# Designing a minibinder against a Vibrionaceae orphan protein

The target is an orphan protein from Vibrionaceae, or possibly one domain of it: MGSAATVPEEMKLNVICRLEPGCLGPEGASKIDDFCQYILDEMNALNSGFISLAVVPRNDKSLPEMQFNMSGRKLTRDQAGKYLEKFDKSIDDFEGELEGKLEVLIDKFMGY

The starting design is a helical minibinder of 80 residues: MSKKKSIESENKEAYKPVFEFLFDLADEEVAKGKGKKESKKLLIKILRILIEIILTKIDDSKIFREYLKYIFELAIEIAQ

Here is the predicted structure of the unmutated complex.
Amino acid sequence: MGSAATVPEEMKLNVICRLEPGCLGPEGASKIDDFCQYILDEMNALNSGFISLAVVPRNDKSLPEMQFNMSGRKLTRDQAGKYLEKFDKSIDDFEGELEGKLEVLIDKFMGY
Amino acid sequence: MSKKKSIESENKEAYKPVFEFLFDLADEEVAKGKGKKESKKLLIKILRILIEIILTKIDDSKIFREYLKYIFELAIEIAQ
């Protein structure tokens, strides 16, 4: 973390991560809402003074698994990367951390 | 002596990366060329974000003036 910056919500990078129910196995559709609620506290650790993360079910398959916004406007991943670079943060590192935490939490939730 | 403290007054260094990002994004969009409807929509959104931040979060007159120049220039580009 290069800067401990805190910015108003409208200045934050909004990240929406949509989870495929199939990540929870064949009955994932019945579990995905409970899972997203289960992981809230762990996902809050990825929030910061300049990132607002939401992890939600991917109920609409036409929507992307990763979406980036600022103040209600869609950004491309490239634009989101440029935002994070201004705060000395790599989008690849952020995504890797997110995926790693999700993998662990899926295992815990499923009892693996 | 009651000077209303604003988050912007105490966090103005934190706002600079966001402004620089927005300025760079707007400059890239202007460089793509005029007449694209989608580019105008993005530029207008950027302009609205910049104006909202300045009007609601910044009480430092030096920072206000610096960013206001850019906002007027961007508004002119959008209007052309």
């Amino acid at each position: 973390m290069g800067s401990a910056a805190t910015v108003p919500e409208e200045m934050k990078l909004n990240v929406i991560c949509r989870l495929e129910p199939g990540c929870l196995g064949p009955e994932g559709a019945s579990k995905i809402d409970d899972f997203c609620q289960y992981i809230l506290d762990e996902m809050n650790a990825l929030n910061s003074g300049f990132i607002s993360l939401a992890v939600v079910p991917r109920n609409d398959k036409s929507l992307p698994e990763m979406q980036f916004n600022m103040s209600g406007r869609k950004l491309t991943r490239d634009q989101a990367g440029k935002y994070l670079e201004k705060f000395d943060k790599s989008i690849d590192d952020f995504e890797g951390e997110l995926e790693g935490k999700l993998e662990v939490l899926i295992d815990k939730f499923m009892g693996y | 002596m009651s000077k209303k403290k604003s988050i912007e007054s105490e966090n103005k260094e934190a706002y600079k990366p966001v402004f620089e990002f927005l300025f760079d994004l707007a400059d890239e969009e202007v460089a793509k060329g005029k007449g694209k409807k989608e580019s105008k929509k993005l530029l207008i959104k950027i302009l609205r974000i910049l104006i909202e931040i300045i009007l609601t979060k910044i009480d430092d007159s030096k920072i206000f003036r610096e960013y206001l120049k850019y906002i007027f220039e961007l508004a002119i580009e959008i209007a052309q």

The site combines the target's N-terminal stretch, including P8, E10 and M11, with a loop carrying M70, S71 and R73 and a helix bearing Q79, K82, Y83, K86 and F87. The binder initially meets it with helices 1 and 2.

All structures and outcomes here are computed, and none has been confirmed by experiment. Each round makes substitutions in the binder and compares the result with the current lead, the best design so far.

## Round 1

Q: What happens with V18R and E20D?

A: The pair is predicted to be strongly deleterious. Binder V18 lies against target M11, M70, Y83 and F87, while binder E20 only grazes target K86. The variant has no reliable placement. Arginine probably suits that hydrophobic patch poorly, though the two effects cannot be separated.

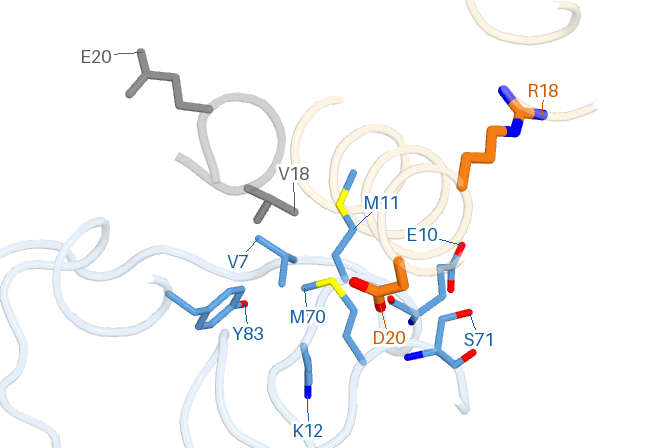
V18R and E20D laid onto the earlier pose near target M11, M70 and Y83, with old side chains gray, new ones orange and target residues blue. Only one of the repeated predictions is pictured each time, with dashes for its possible hydrogen bonds; only those that persist from model to model count as bonds in the text.

## Round 2

Q: How do F21M and E52T fare?

A: They come out behind in the prediction. Binder F21 rests against target M70, Q79, K82 and Y83, whereas binder E52 has no stable contact. The variant's pose is uncertain. Flexible methionine may be a poor replacement for a flat ring, but E52T could also contribute.

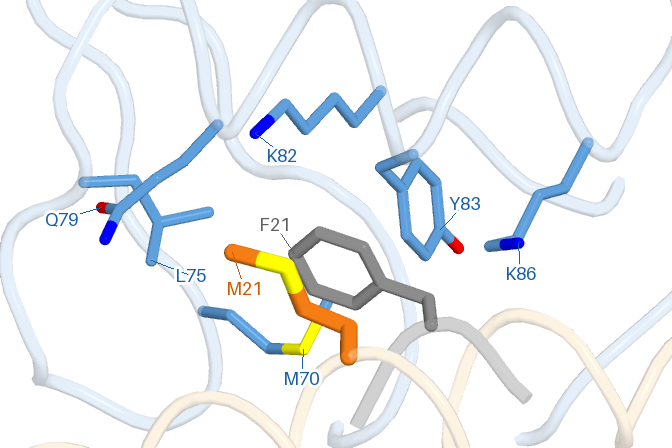
F21M beside target M70, Q79, K82 and Y83.

## Round 3

Q: What about F21P with K41S?

A: This variant falls far behind in the prediction. It cannot be docked with confidence. Binder K41 has no lasting contact to lose, so suspicion falls on proline, which removes the ring and tends to disrupt helices, although this pair cannot prove it.

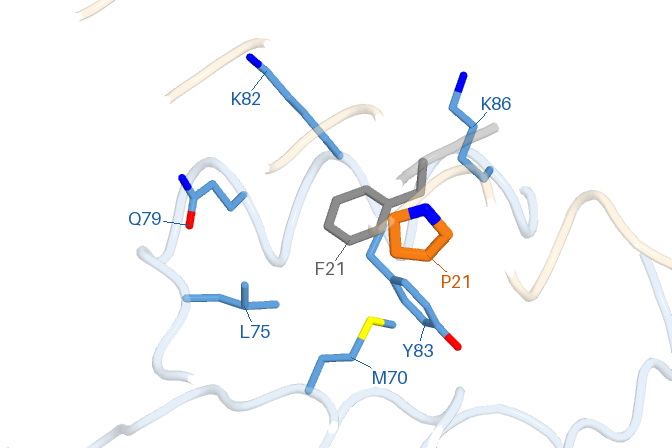
F21P laid onto the earlier pose near target M70, Q79, K82 and Y83.

## Round 4

Q: What follows from L25Y and K69T?

A: Together they are predicted to be strongly beneficial, and the variant becomes the current lead. Binder L25 touches target Q79, and the larger tyrosine reaches L75 as well. In binder helix 3, T69 brushes target E10 and M11, where K69 had no steady partner.

The pose also shifts. Binder F72 settles onto target M11 and M70, and binder V18 meets target V7. Binder L22 and I49 leave target M70, and binder F21 leaves target Q79. Recruiting helix 3 may explain the gain, but neither substitution can be credited alone.

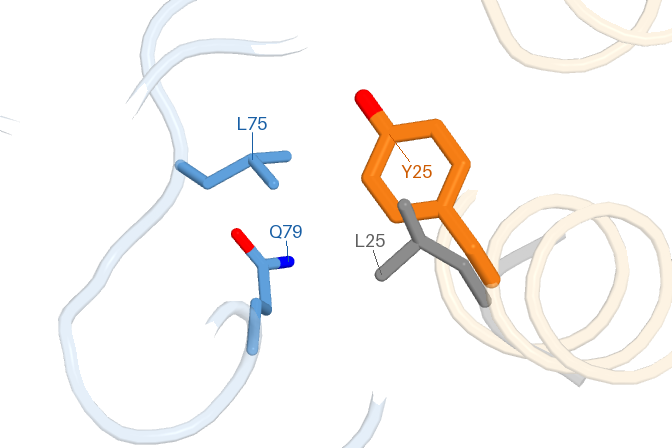
L25Y beside target L75 and Q79.

## Round 5

Q: How does the binder respond to E10Y?

A: The substitution is predicted to be deleterious. The binder's E10, in helix 1, only skims target S3 and A5, and tyrosine finds no consistent partner. Such marginal contacts do little to explain the loss.

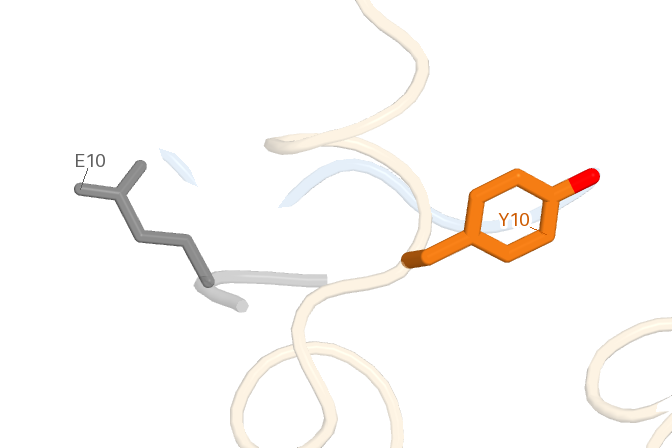
E10Y, with the old binder laid onto the new pose and no target residue close enough to draw.

## Round 6

Q: What does E73R do?

A: It comes out far behind in the prediction. Neither side chain at this helix 3 position holds a target contact. Elsewhere, binder F19 and F72 lose target M11 and binder F21 loses target K86, while binder L42 and I53 gain target R73 and M11, respectively. The charge reversal may act indirectly, by changing how the helices sit.

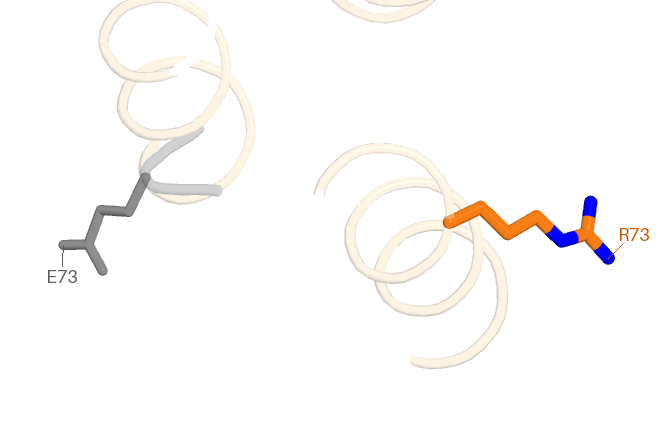
E73R, with the old binder laid onto the new pose and no target residue within drawing range.

## Round 7

Q: Where does L68M leave the design?

A: It comes out ahead in the prediction and is carried into the current lead. Leucine and methionine at this helix 3 position both just graze target M11. Binder A14 gains target T6, while binder F21 loses target K86. A subtle adjustment of packing is plausible, but the contacts offer no clear cause.

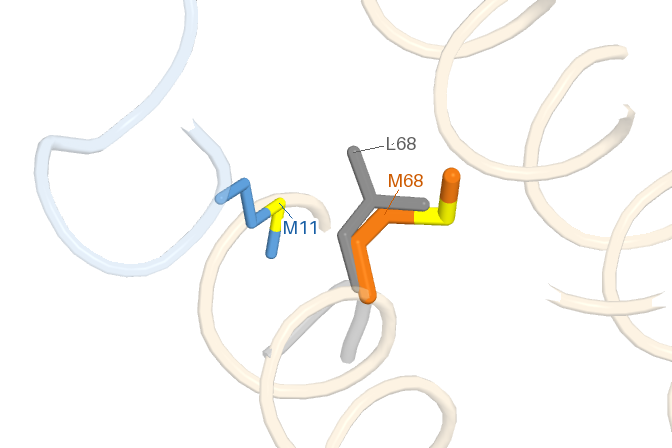
L68M beside target M11.

## Round 8

Q: What is the effect of N11Q with F21A?

A: The combination is predicted to be highly deleterious. Binder N11 has only a glancing contact with target T6, but alanine strips away the ring that covers target M70, Q79, K82 and Y83. No dependable pose emerges. The missing ring is the likelier cause, though it is not isolated here.

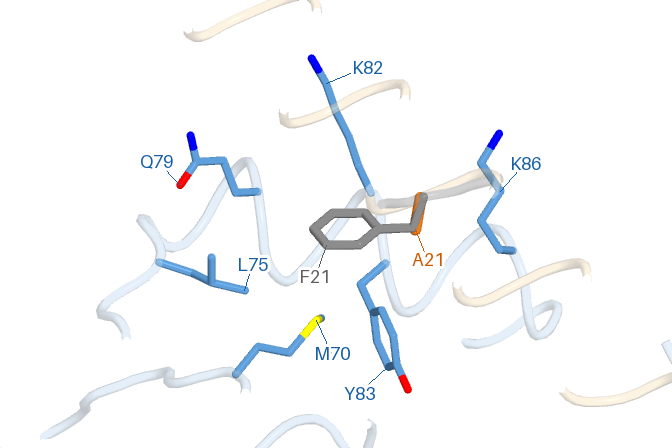
F21A near target M70, Q79, K82 and Y83.

## Round 9

Q: How does D24E compare?

A: It is predicted to be neutral and is not kept. Both acids at this helix 1 position form a salt bridge with target K86, suggesting that either length will serve. Target E10 gains a contact with binder F72 but also comes close to the like charge of binder E73.

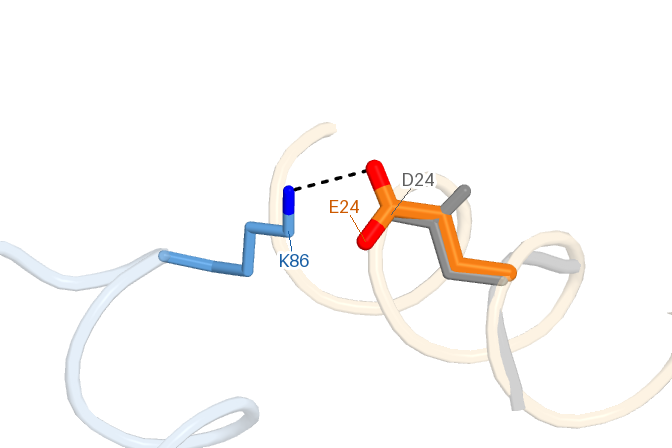
D24E beside target K86.

## Round 10

Q: What comes of Y25H and F72V?

A: The prediction puts them far behind. Binder H25 keeps target Q79 but loses L75, and binder V72 keeps target M11 but loses M70 and S71. Binder F19 also leaves target M11. New contacts, including a hydrogen bond from binder T69 to target E10, evidently do not compensate. Both side chains shrink, and either could be responsible.

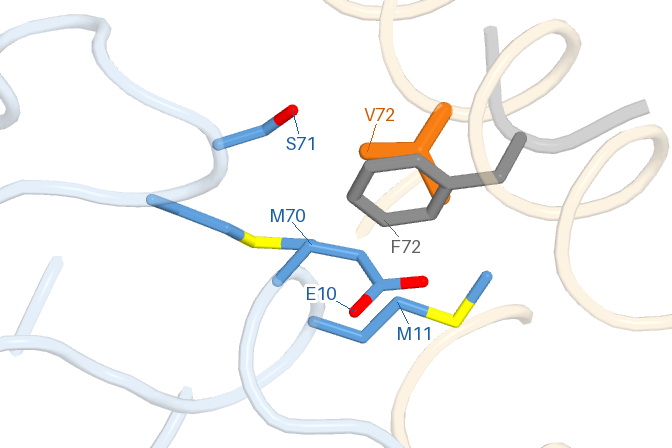
F72V near target E10, M11, M70 and S71.

## Round 11

Q: What happens with F21R?

A: A strongly deleterious effect is predicted. The ring's packing against target M70, Q79, K82 and Y83 gives way to an uncertain pose, this time from a single substitution. Arginine brings a positive charge near target K82 and K86, but the earlier uncharged replacements suggest that losing the ring matters too.

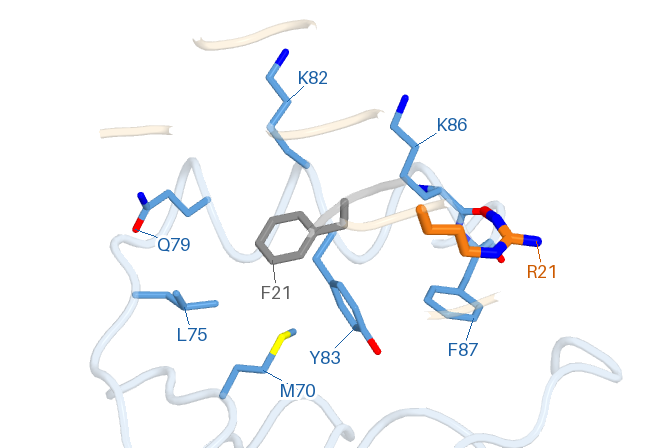
F21R near target M70, K82, Y83 and K86.

## Round 12

Q: How does Y15M fare?

A: It comes out far behind in the prediction. In binder helix 1, methionine touches the same target residues as tyrosine, P8 and M11. Binder A14 loses target T6, and binder F21 regains target K86. These small changes hardly explain the drop, though aromatic rings often stack well against proline.

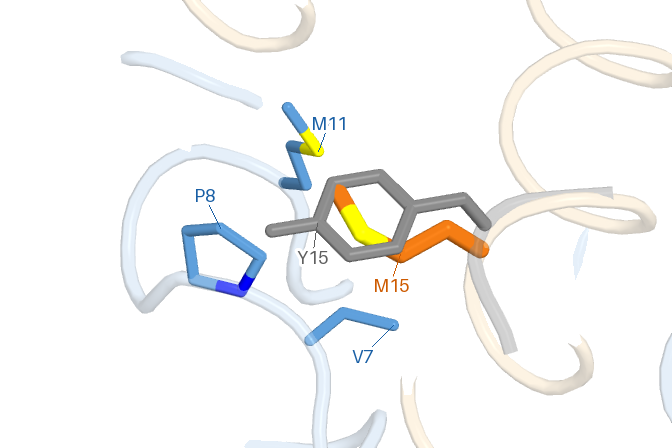
Y15M beside target V7, P8 and M11.

## Round 13

Q: And F72M?

A: This substitution is predicted to be strongly deleterious. Binder M72 retains target M11 and M70 and adds E10, but loses S71. The drop comes despite a new salt bridge from binder R65 to target E10. Taken with the valine variant, this suggests that a broad, rigid ring fits best between the target's two methionines.

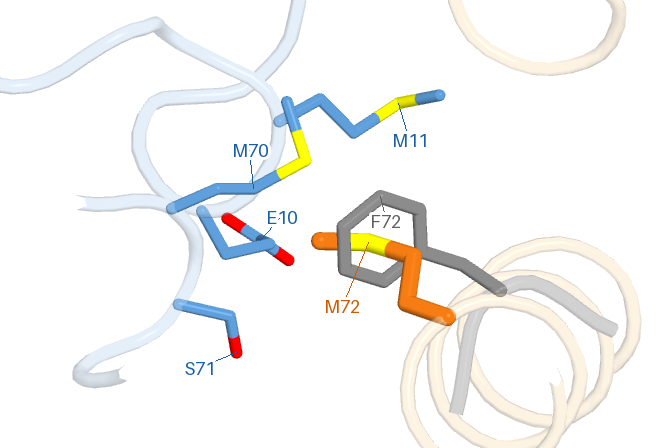
F72M beside target E10, M11, M70 and S71.

## Round 14

Q: What results from A14I with D24E?

A: The pair is predicted to be beneficial, and both substitutions join the current lead. Binder A14 touches only target A5 and T6, whereas isoleucine also reaches V7, G49 and F87. Binder Y15 picks up target V7, and binder E24 keeps the salt bridge to target K86. Because D24E alone is neutral in round 9, the gain probably comes from isoleucine filling a largely nonpolar space.

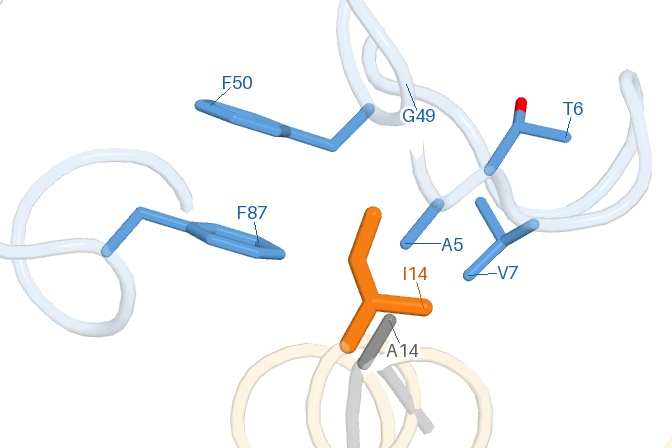
A14I among target A5, T6, V7, G49, F50 and F87.

## Round 15

Q: How do E73R and Q80D perform together?

A: They land far behind in the prediction. Binder E73 now lies near target E10, so arginine might seem a natural fit, yet it makes no stable contact. Q80D loses the binder terminus's faint touch on target R73. The pose shifts, and despite some new contacts, binder I14, Y15 and V18 lose target G49, P8 and Y83, respectively. Round 6 suggests that E73R could suffice to cause the drop.

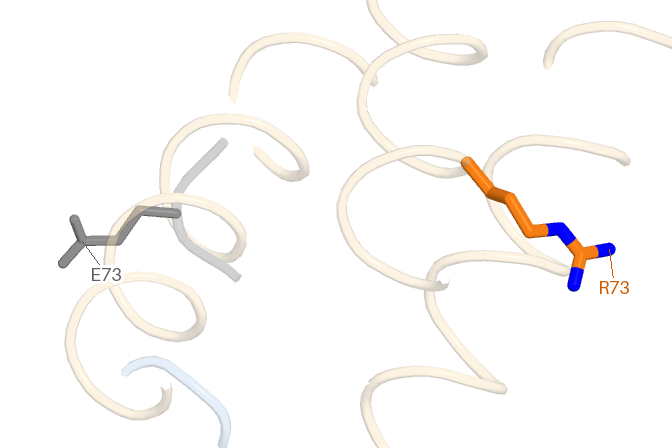
E73R, with the old binder laid onto the new pose and no target residue near enough to show.

## Round 16

Q: What do S6R and Y70K do?

A: They are predicted to be highly deleterious. Neither binder position, in helices 1 and 3, steadily touches the target before or after. Binder F21 loses target Q79, and binder I76 loses target R73. The cause is unclear, though the tyrosine may help support the binder's own fold.

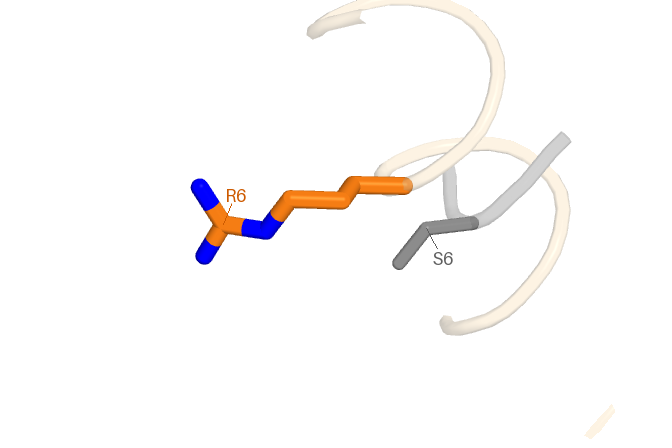
S6R, with no target residue close enough to draw.

## What this target wants

The best design overall comes from round 14 and carries A14I, D24E, L25Y, L68M and K69T: MSKKKSIESENKEIYKPVFEFLFEYADEEVAKGKGKKESKKLLIKILRILIEIILTKIDDSKIFREYMTYIFELAIEIAQ

It comes out far ahead of the start in the prediction, with a confidently modelled interface.

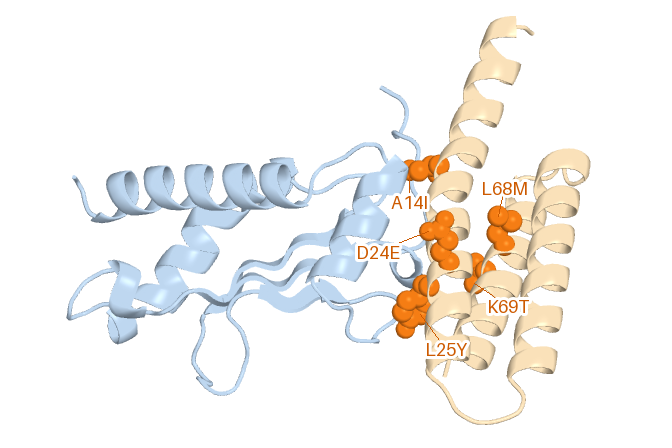
The whole final complex, with the target pale blue, the binder pale orange and side chains that differ from the start as orange spheres.

The predictions favor a hydrophobic face on binder helix 1, supported by helix 3. Aromatic rings are preferred at three binder positions: Y15 against target P8 and M11, F21 against target M70, Q79, K82 and Y83, and F72 against target M11 and M70. Binder I14 and V18 supply branched nonpolar side chains near target V7 and F87. Binder Y25 extends to target L75, although its benefit is seen only together with T69. Methionine is favored over leucine at binder position 68, for unclear reasons.

Along the edge, acids at binder positions 24 and 28 pair with target K86 and K82, and either aspartate or glutamate serves at 24.

The predictions argue against replacing those rings, even with methionine, and probably against placing a charge at binder position 18. They also disfavor arginine at binder position 73, despite the nearby acid on the target. Positions with little or no target contact still call for care, since changing them can alter the modelled interface elsewhere.